An arginine stands out from a helix of bacterial chorismate mutase, on a surface otherwise rich in glutamates. This surface and a neighbouring loop formed the site for an antibody Fv, whose residues are numbered sequentially along each chain. All structures and changes in binding described here were predicted, not measured.

Target sequence: MKKLETLRHSLDNLDSALISILSERFKLTYEVGVFKAENNLPSVDEERERKQFERIKQLAGNHGLEPEIAVKVLRLIIDEVVEKHKKIQEKTEIALSTGVTIDGNNRQ

Starting Fv: VH: QVQLQQSGDDLVKPGASVKLSCKASGYTFKHNFSDWIKQRPGQGLEWIGRIEPGNGQIYYNEIFKGKATLTVDISSSTAYIQLSSLSSEDSAVYFCARGGSSYRALEYWGQGTSVTVSS VL: DIQMTQSPASLSASVGETVTITCRTSGDDYGTTAWYQQKQGKSPQLLVYNTDILADGVPSRFSGSGSVTQYTLKISSLQPEDFGNYYCQHYYSGLLTFGGGTKVEIK

Predicted structure:
């Protein structure tokens, strides 16, 4: 039972690290969303997306992770990022019409 | 509620052009793809292409390049497809659609517009 | 371009049976698949997206699965209202491709 408890403690630590990395990733993609809104860029960049999936499959293989799992995780993340980018575009349009700026206190 | 209302059915002559419309309501038209799909009588679905109104990003099925032209009017929340050089192969029902929870699938569909090309 | 091969083209099953429809891609692109039901004279309705996520309001007897080049739609405990045409749709890199369709008839 001590071995199982030790393994579960390690999993808890890894989960904390995973959430921290995801949080930072979403902060960066928020900045990307602001940049896209300010420059009227597409919410979906298919060439970038294709390169991201190619890279994540290679990373998964190099670390002994099944590529399908890595692809599912990245797809979930990208879908959420695209939705946030659309909301940032909407907020930018409202701010321009009303004089209110979107800022970092609405990050993620 | 999300609604996609398509223009009425058309009967057209070979060689002519037709422009079909799809009026959207209940969502932010500017920031969501509008997709067009062809279905010939008794046949399956063929994706024609998609357009994101706010930035003009367009993707076409290669088969429809030169046949179909996608445009939008943001002020009226209306997507359009123009079909050129019509032939009997273009006789079909044309649907407009949009994604929902994911842009990778089509959750909302219009009622379809039937185009009949007659000699 | 990625081709989709959907099978079977038609099937007949009794109410309460479990049926499976398969779509295969011509290449390994790790894209996603969606599934649609279309009743005669009606617009298609989304059942499954992102390979295995049920759309809102779709009964839990429908499920999607698959990866790489093979994707399936499973209908457990077939109901009378489930007859009609079913289409898979693959997404990769901005392009959508539909399968040829499967007609499901109730015995």
């Amino acid at each position: 039972m001590k071995k199982l408890e030790t393994l579960r403690h390690s999993l808890d630590n890894l989960d904390s690290a995973l959430i921290s990395i995801l949080s930072e990733r979403f902060k960066l993609t928020y900045e990307v969303g602001v940049f896209k809104a300010e420059n009227n860029l597409p919410s979906v960049d298919e060439e970038r997306e294709r390169k991201q999936f190619e890279r994540i499959k290679q990373l998964a293989g190099n670390h002994g992770l099944e590529p399908e799992i890595a692809v599912k995780v990245l797809r979930l993340i990208i879908d959420e990022v695209v939705e946030k980018h659309k909301k940032i575009q909407e907020k930018t349009e409202i701010a321009l019409s009303t004089g209110v700026t979107i800022d970092g206190n609405n990050r993620q | 509620q999300v609604q996609l209302q398509q223009s009425g059915d058309d009967l057209v002559k070979p060689g002519a052009s037709v422009k079909l419309s799809c009026k959207a309501s209940g969502y932010t038209f500017k920031h969501n793809f509008s997709d067009w799909i062809k279905q010939r009588p008794g046949q399956g679905l063929e994706w024609i292409g998609r357009i994101e109104p706010g930035n003009g990003q367009i993707y076409y099925n290669e088969i429809f390049k030169g046949k179909a032209t996608l445009t939008v009017d943001i002020s009226s929340s209306t997507a359009y497809i123009q079909l050129s050089s019509l032939s009997s192969e273009d006789s079909a029902v044309y649907f407009c659609a949009r994604g929902g929870s994911s842009y990778r699938a089509l959750e909302y569909w219009g009622q379809g517009t039937s185009v009949t090309v007659s000699s | 371009d990625i081709q989709m091969t959907q099978s079977p083209a038609s099937l007949s099953a009794s109410v309460g049976e479990t049926v499976t429809i398969t779509c295969r891609t011509s290449g390994d692109d790790y894209g996603t698949t969606a599934w649609y039901q279309q009743k005669q004279g009606k617009s298609p309705q989304l059942l499954v997206y992102n390979t295995d996520i049920l759309a809102d309001g779709v009964p839990s007897r429908f499920s999607g699965s698959g990866s790489v080049t093979q994707y399936t739609l499973k209908i457990s405990s077939l109901q009378p209202e489930d007859f009609g045409n079913y289409y898979c749709q693959h997404y990769y890199s901005g392009l959508l491709t539909f399968g040829g369709g499967t007609k499901v008839e109730i015995k």

In the starting model, that arginine, target R75, lay against light-chain Y30 and T32 and heavy-chain R104. The heavy-chain loops also reached the target loop around P42 and the helical stretch from K86 to E93. Each round was compared with the parent, the best design up to that point.

Round 1 combined heavy-chain R104Y with light-chain Y30F, and this form of the binder was predicted to grip the target less tightly. In the parent, R104 of CDR-H3 formed salt bridges with target E49 and D79, despite lying near the like charge of R75. Y30 of CDR-L1 rested against target K57 and V71. Tyrosine cannot replace a salt bridge, but the variant could not be placed reliably and neither mutation was isolated. The parent was kept.

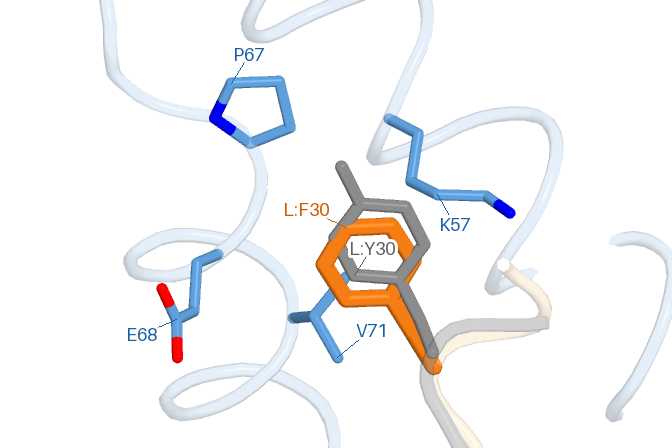
Light-chain Y30F near target K57, P67, E68 and V71, with the old side chain gray, the new one orange and target residues blue. These views use one predicted model apiece and draw its polar contacts as dashes; only those that persist from model to model count as bonds in the text.

In round 2, heavy-chain G100L was expected to lower affinity sharply. This CDR-H3 glycine had only grazed target E83, and the leucine variant had no dependable bound structure. The contacts did not explain so large a loss, although glycine may allow a loop shape that leucine cannot adopt. G100 stayed.

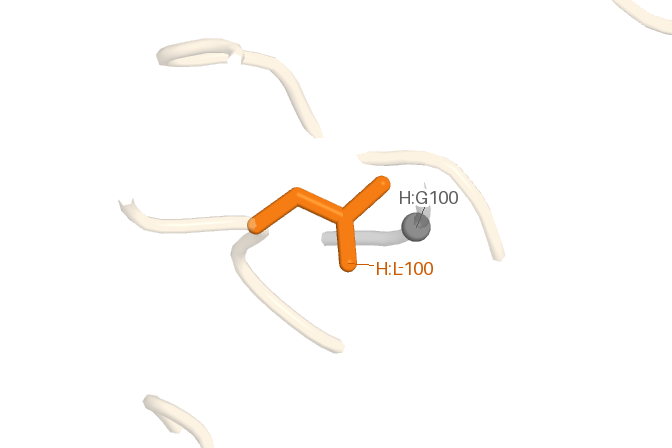
Heavy-chain G100L laid onto the parent's pose, with no target residue close enough to be drawn.

Round 3 paired heavy-chain H31F with light-chain T32A, a change that increased predicted affinity. In CDR-H1, phenylalanine gave up the histidine's hydrogen bonds to target Q89 and E93 but lay across Q89, E90 and E93. Such polar residues have methylene stems that can support a nonpolar ring. Light-chain A32 still touched target R75, and heavy-chain S102 gained a hydrogen bond to target D79. The credit could not be divided, and both mutations entered the parent.

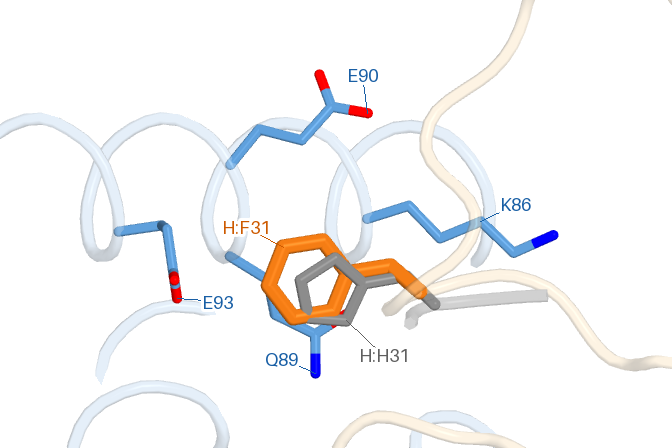
Heavy-chain H31F beside target K86, Q89, E90 and E93.

With heavy-chain F31E and S102Y in round 4, engagement with the target likely faded a great deal. F31 had covered target Q89, E90 and E93, while S102 had hydrogen-bonded to target D79. A glutamate facing other glutamates could be repelled, and a tyrosine might not fit where serine did. Both explanations remained conjecture, since the variant's position on the target was uncertain. Neither mutation was retained.

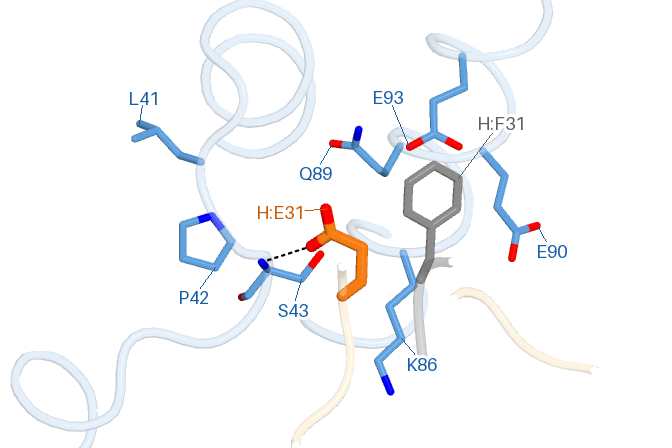
Heavy-chain F31E with nearby target residues, including K86, Q89, E90 and E93.

In the model for round 5, heavy-chain Y103N with light-chain Y30D appeared to leave the binder far worse at binding. Y103 of CDR-H3 had contacted target V44 and V82 and hydrogen-bonded to E49. Light-chain Y30, in this parent, leaned on target F53. No trustworthy complex emerged, but replacing both rings with short polar groups plausibly removed much of the nonpolar contact. Both tyrosines stayed.

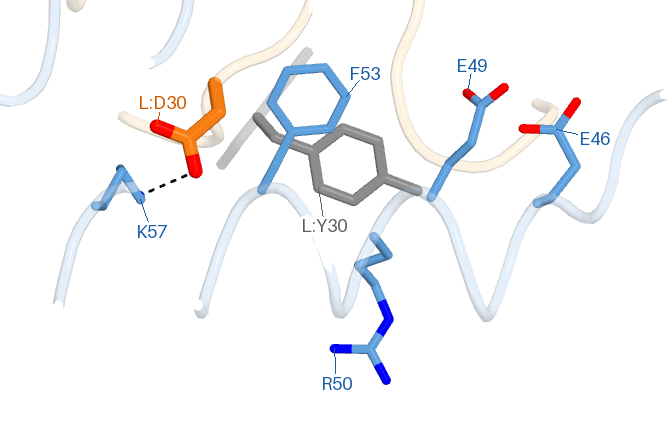
Light-chain Y30D near target E46, E49, R50, F53 and K57.

Round 6 introduced heavy-chain Y59R, and the computed outcome was a gain in binding. The CDR-H2 tyrosine had simply rested against target E46, whereas arginine formed a salt bridge with it. Heavy-chain F33 also gained contact with target V44. Light-chain Y91 and G94 lost their hydrogen bonds to E46, and heavy-chain K30 fitted less closely against target E93. Pairing the charge of E46 apparently outweighed those losses, and R59 was carried forward.

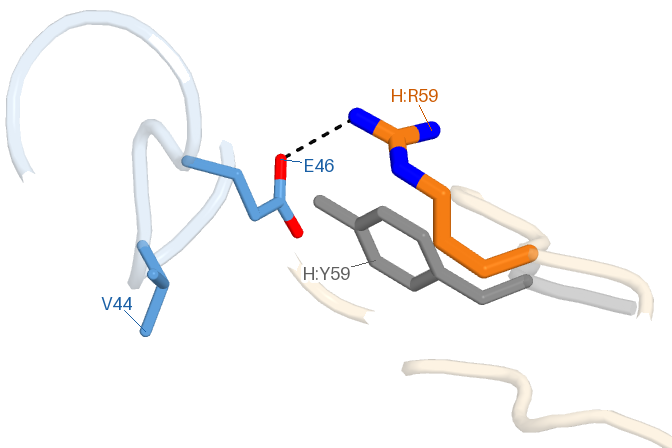
Heavy-chain Y59R beside target V44 and E46.

The heavy-chain F31L and N32V form of round 7 was modelled as gripping the target less tightly. Leucine still touched target Q89 and E90 but no longer reached E93. Valine lacked the amide with which N32 had hydrogen-bonded to target K86, and it made no lasting contact. Either loss in CDR-H1 could have mattered, and the parent stood.

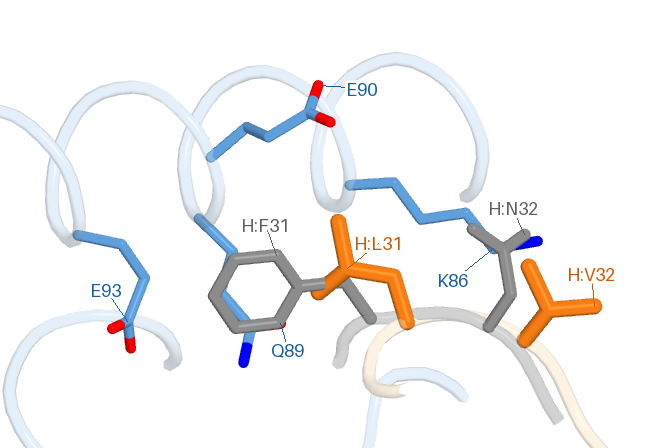
Heavy-chain F31L and N32V near target K86, Q89, E90 and E93.

In round 8, heavy-chain T28S and G54L together were expected to lower affinity. Serine in CDR-H1 kept the threonine's hydrogen bond to target E90 but lost its close packing. In CDR-H2, G54 had made a backbone hydrogen bond to target N40, whereas leucine only brushed N40, L41 and Q89. This round alone could not separate the effects, and both mutations were dropped.

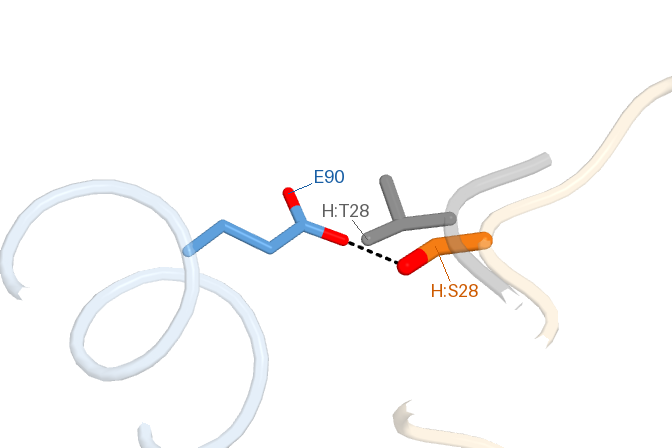
Heavy-chain T28S beside target E90.

The heavy-chain K30R change of round 9 decreased predicted affinity. Lysine and arginine at this CDR-H1 position each formed a salt bridge with target E93, so the contacts offered no explanation. Conserving a charge did not guarantee an equivalent residue, and K30 stayed.

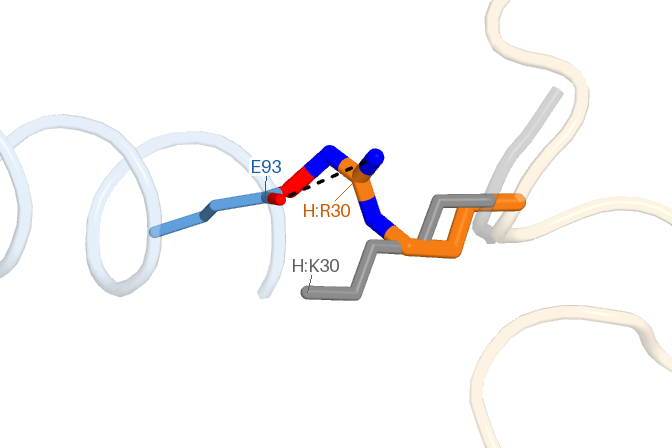
Heavy-chain K30R beside target E93.

Round 10 joined heavy-chain N32Y to G54L, and the variant's engagement with the target likely weakened. Y32 touched target K86 without the asparagine's hydrogen bond. L54 settled against target N40, L41 and P42 but lost the backbone hydrogen bond to N40. Nearby, heavy-chain E52 exchanged its hydrogen bonds to target S43 for contact with P42, and heavy-chain Q57 drew away from P42. The added packing, which included heavy-chain Y103 against target E49, seemed a poor substitute for the lost polar contacts. The parent was unchanged.

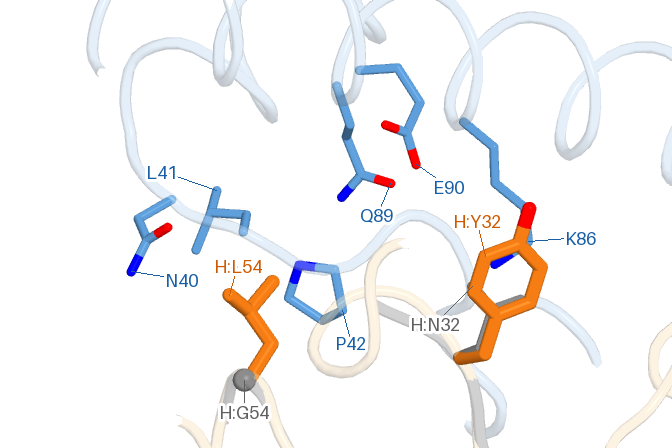
Heavy-chain G54L and N32Y, with the parent laid onto the new pose, near target N40, L41, P42, K86, Q89 and E90.

In round 11, heavy-chain N32Y with light-chain Y30I appeared in the model to leave the binder much worse at binding. Y32 again touched target K86 without a hydrogen bond. Light-chain Y30 had lain along target R50, F53 and E54, hydrogen-bonding to E54 and, through the backbone, to R75. Isoleucine touched target F53, K57 and V71 but made neither bond, and heavy-chain T28 lost its packing against target E90. The larger drop than in round 10 suggested a cost for removing the light-chain ring, though neither mutation was tested alone. Both were discarded.

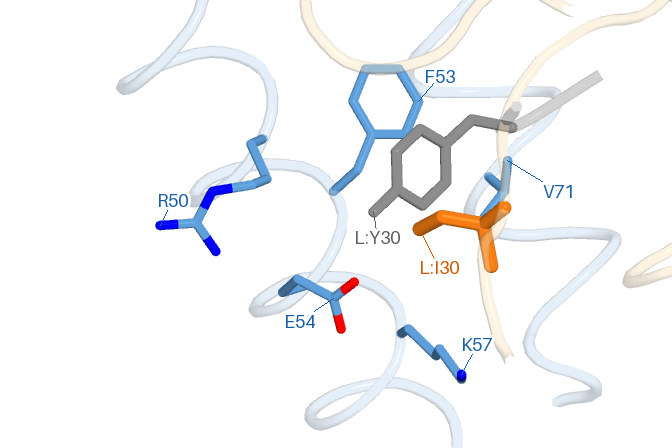
Light-chain Y30I among target R50, F53, E54, K57 and V71.

Round 12 tested heavy-chain T28S by itself, and the predicted outcome was no real change in binding. This time serine touched target E90 without the hydrogen bond, the reverse of round 8. The exact form of this contact therefore seemed to matter little. With nothing gained, the parent kept T28.

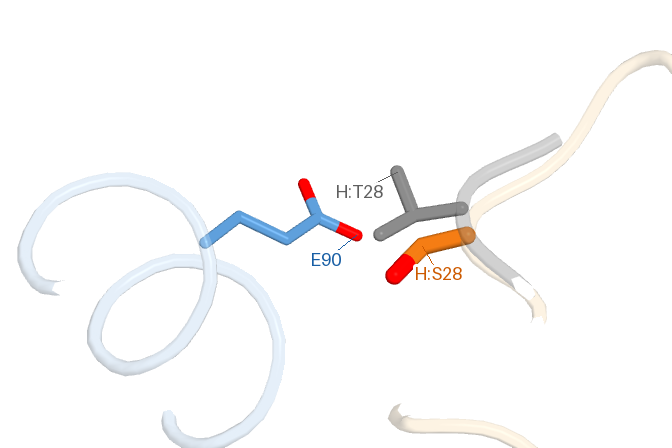
Heavy-chain T28S next to target E90.

Round 13 tested heavy-chain G54L by itself, and this form was predicted to hold the target less tightly. Leucine lay against target N40, but the backbone hydrogen bond was absent, as in every L54 variant. Glycine probably let CDR-H2 turn close enough to the target loop to make that bond. Together with round 12, this pointed to G54L as the cause of the loss in round 8. G54 stayed.

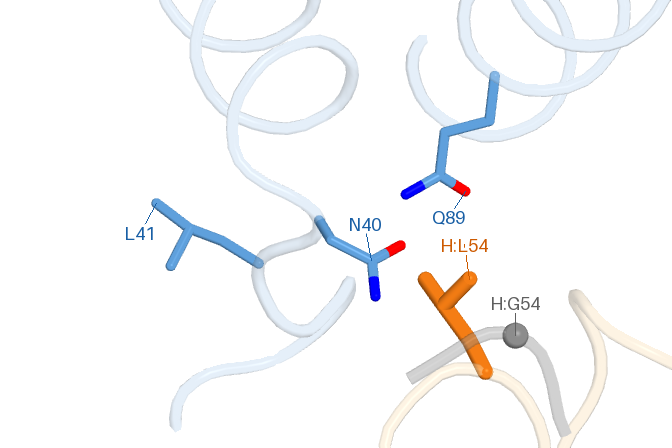
Heavy-chain G54L near target N40, L41 and Q89.

In round 14, heavy-chain R59Y with light-chain Y30F was expected to lower affinity. Restoring Y59 removed the salt bridge to target E46, brought back the hydrogen bonds to E46 from light-chain Y91 and G94, and separated heavy-chain F33 from target V44. This largely reversed round 6 and might alone have explained the loss. Light-chain F30 kept the backbone bond to target R75 but, without a hydroxyl for target E54, lay against K57, P67, E68 and V71. The parent was retained.

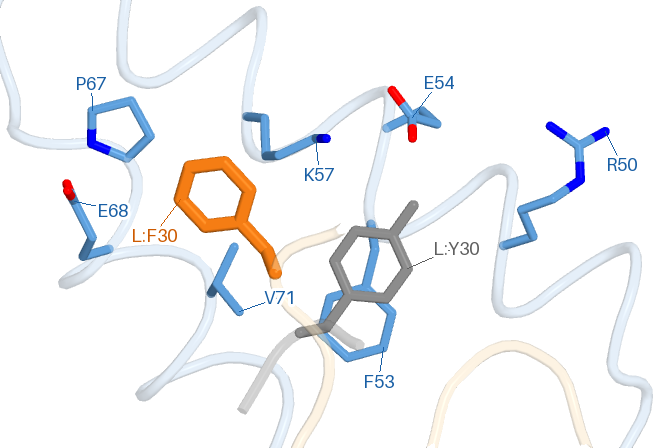
Light-chain Y30F among target R50, F53, E54, K57, P67, E68 and V71.

Round 15 combined light-chain T33V and T51D, a change that increased computed affinity. Neither threonine had made a persistent contact with the target, and V33 in CDR-L1 made none either. D51 in CDR-L2, however, formed a salt bridge with target R75, while heavy-chain Y103 gained packing against target E49. A carboxylate suits an arginine that has the positive heavy-chain R104 close by. The new salt bridge was the more obvious explanation, but an indirect contribution from V33 could not be excluded. Both mutations were carried forward.

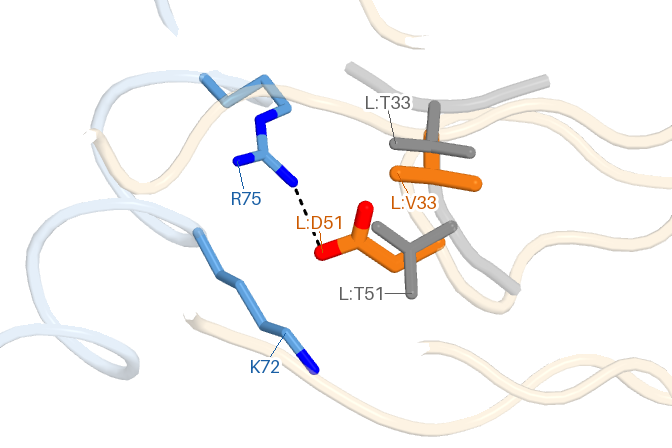
Light-chain T51D and T33V, with target K72 and R75.

With light-chain Y91I in round 16, engagement with the target likely fell steeply. The CDR-L3 tyrosine had both lain against target E49 and hydrogen-bonded to it, whereas isoleucine made no stable contact. Heavy-chain N32 also lost packing against target K86, as did heavy-chain N55 against target N40 and L41. Light-chain G31 gained a backbone hydrogen bond to target R75. These scattered changes suggested that Y91 helped to seat the whole Fv, and it was retained.

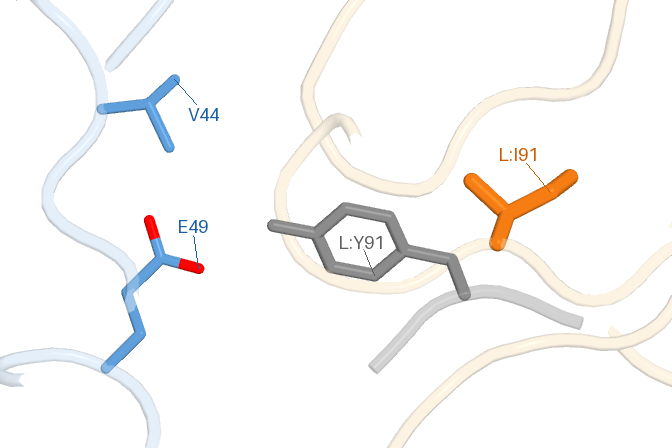
Light-chain Y91I near target V44 and E49.

The best design was thus that of round 15, carrying heavy-chain H31F and Y59R and light-chain T32A, T33V and T51D. Its interface was modelled with confidence, and its predicted binding was far better than that of the starting Fv.

Final Fv: VH: QVQLQQSGDDLVKPGASVKLSCKASGYTFKFNFSDWIKQRPGQGLEWIGRIEPGNGQIRYNEIFKGKATLTVDISSSTAYIQLSSLSSEDSAVYFCARGGSSYRALEYWGQGTSVTVSS VL: DIQMTQSPASLSASVGETVTITCRTSGDDYGAVAWYQQKQGKSPQLLVYNDDILADGVPSRFSGSGSVTQYTLKISSLQPEDFGNYYCQHYYSGLLTFGGGTKVEIK

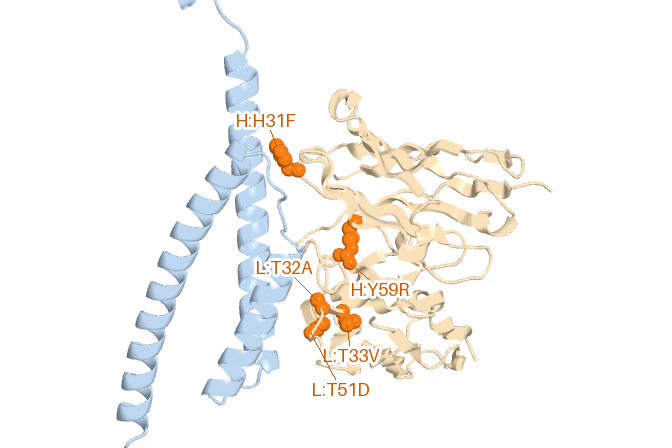
The final complex, with the target pale blue, the binder pale orange and side chains that differ from the start shown as orange spheres.

The predictions favored a binder that matched this target's charges residue by residue. Target E46 was paired with heavy-chain R59, E93 with heavy-chain K30, and D79 with heavy-chain R104. Target R75 and K72 were met by aspartates at light-chain 51 and 52. Aromatic side chains carried much of the remaining interface: phenylalanine at heavy-chain 31 over target Q89, E90 and E93, tyrosines at heavy-chain 103 and light-chain 91 around target E49, and tyrosine at light-chain 30, although its partners varied between models.

The predictions also favored small residues in places, namely glycine at heavy-chain 54 and 100 and a hydrogen-bonding asparagine at heavy-chain 32 for target K86. Heavy-chain 28 accepted threonine or serine. The clearest changes to avoid, each tested alone, were leucine at either glycine, isoleucine at light-chain 91 and arginine at heavy-chain 30. Paired mutations argued more tentatively against removing the other aromatic rings or placing an acid opposite target E90 and E93.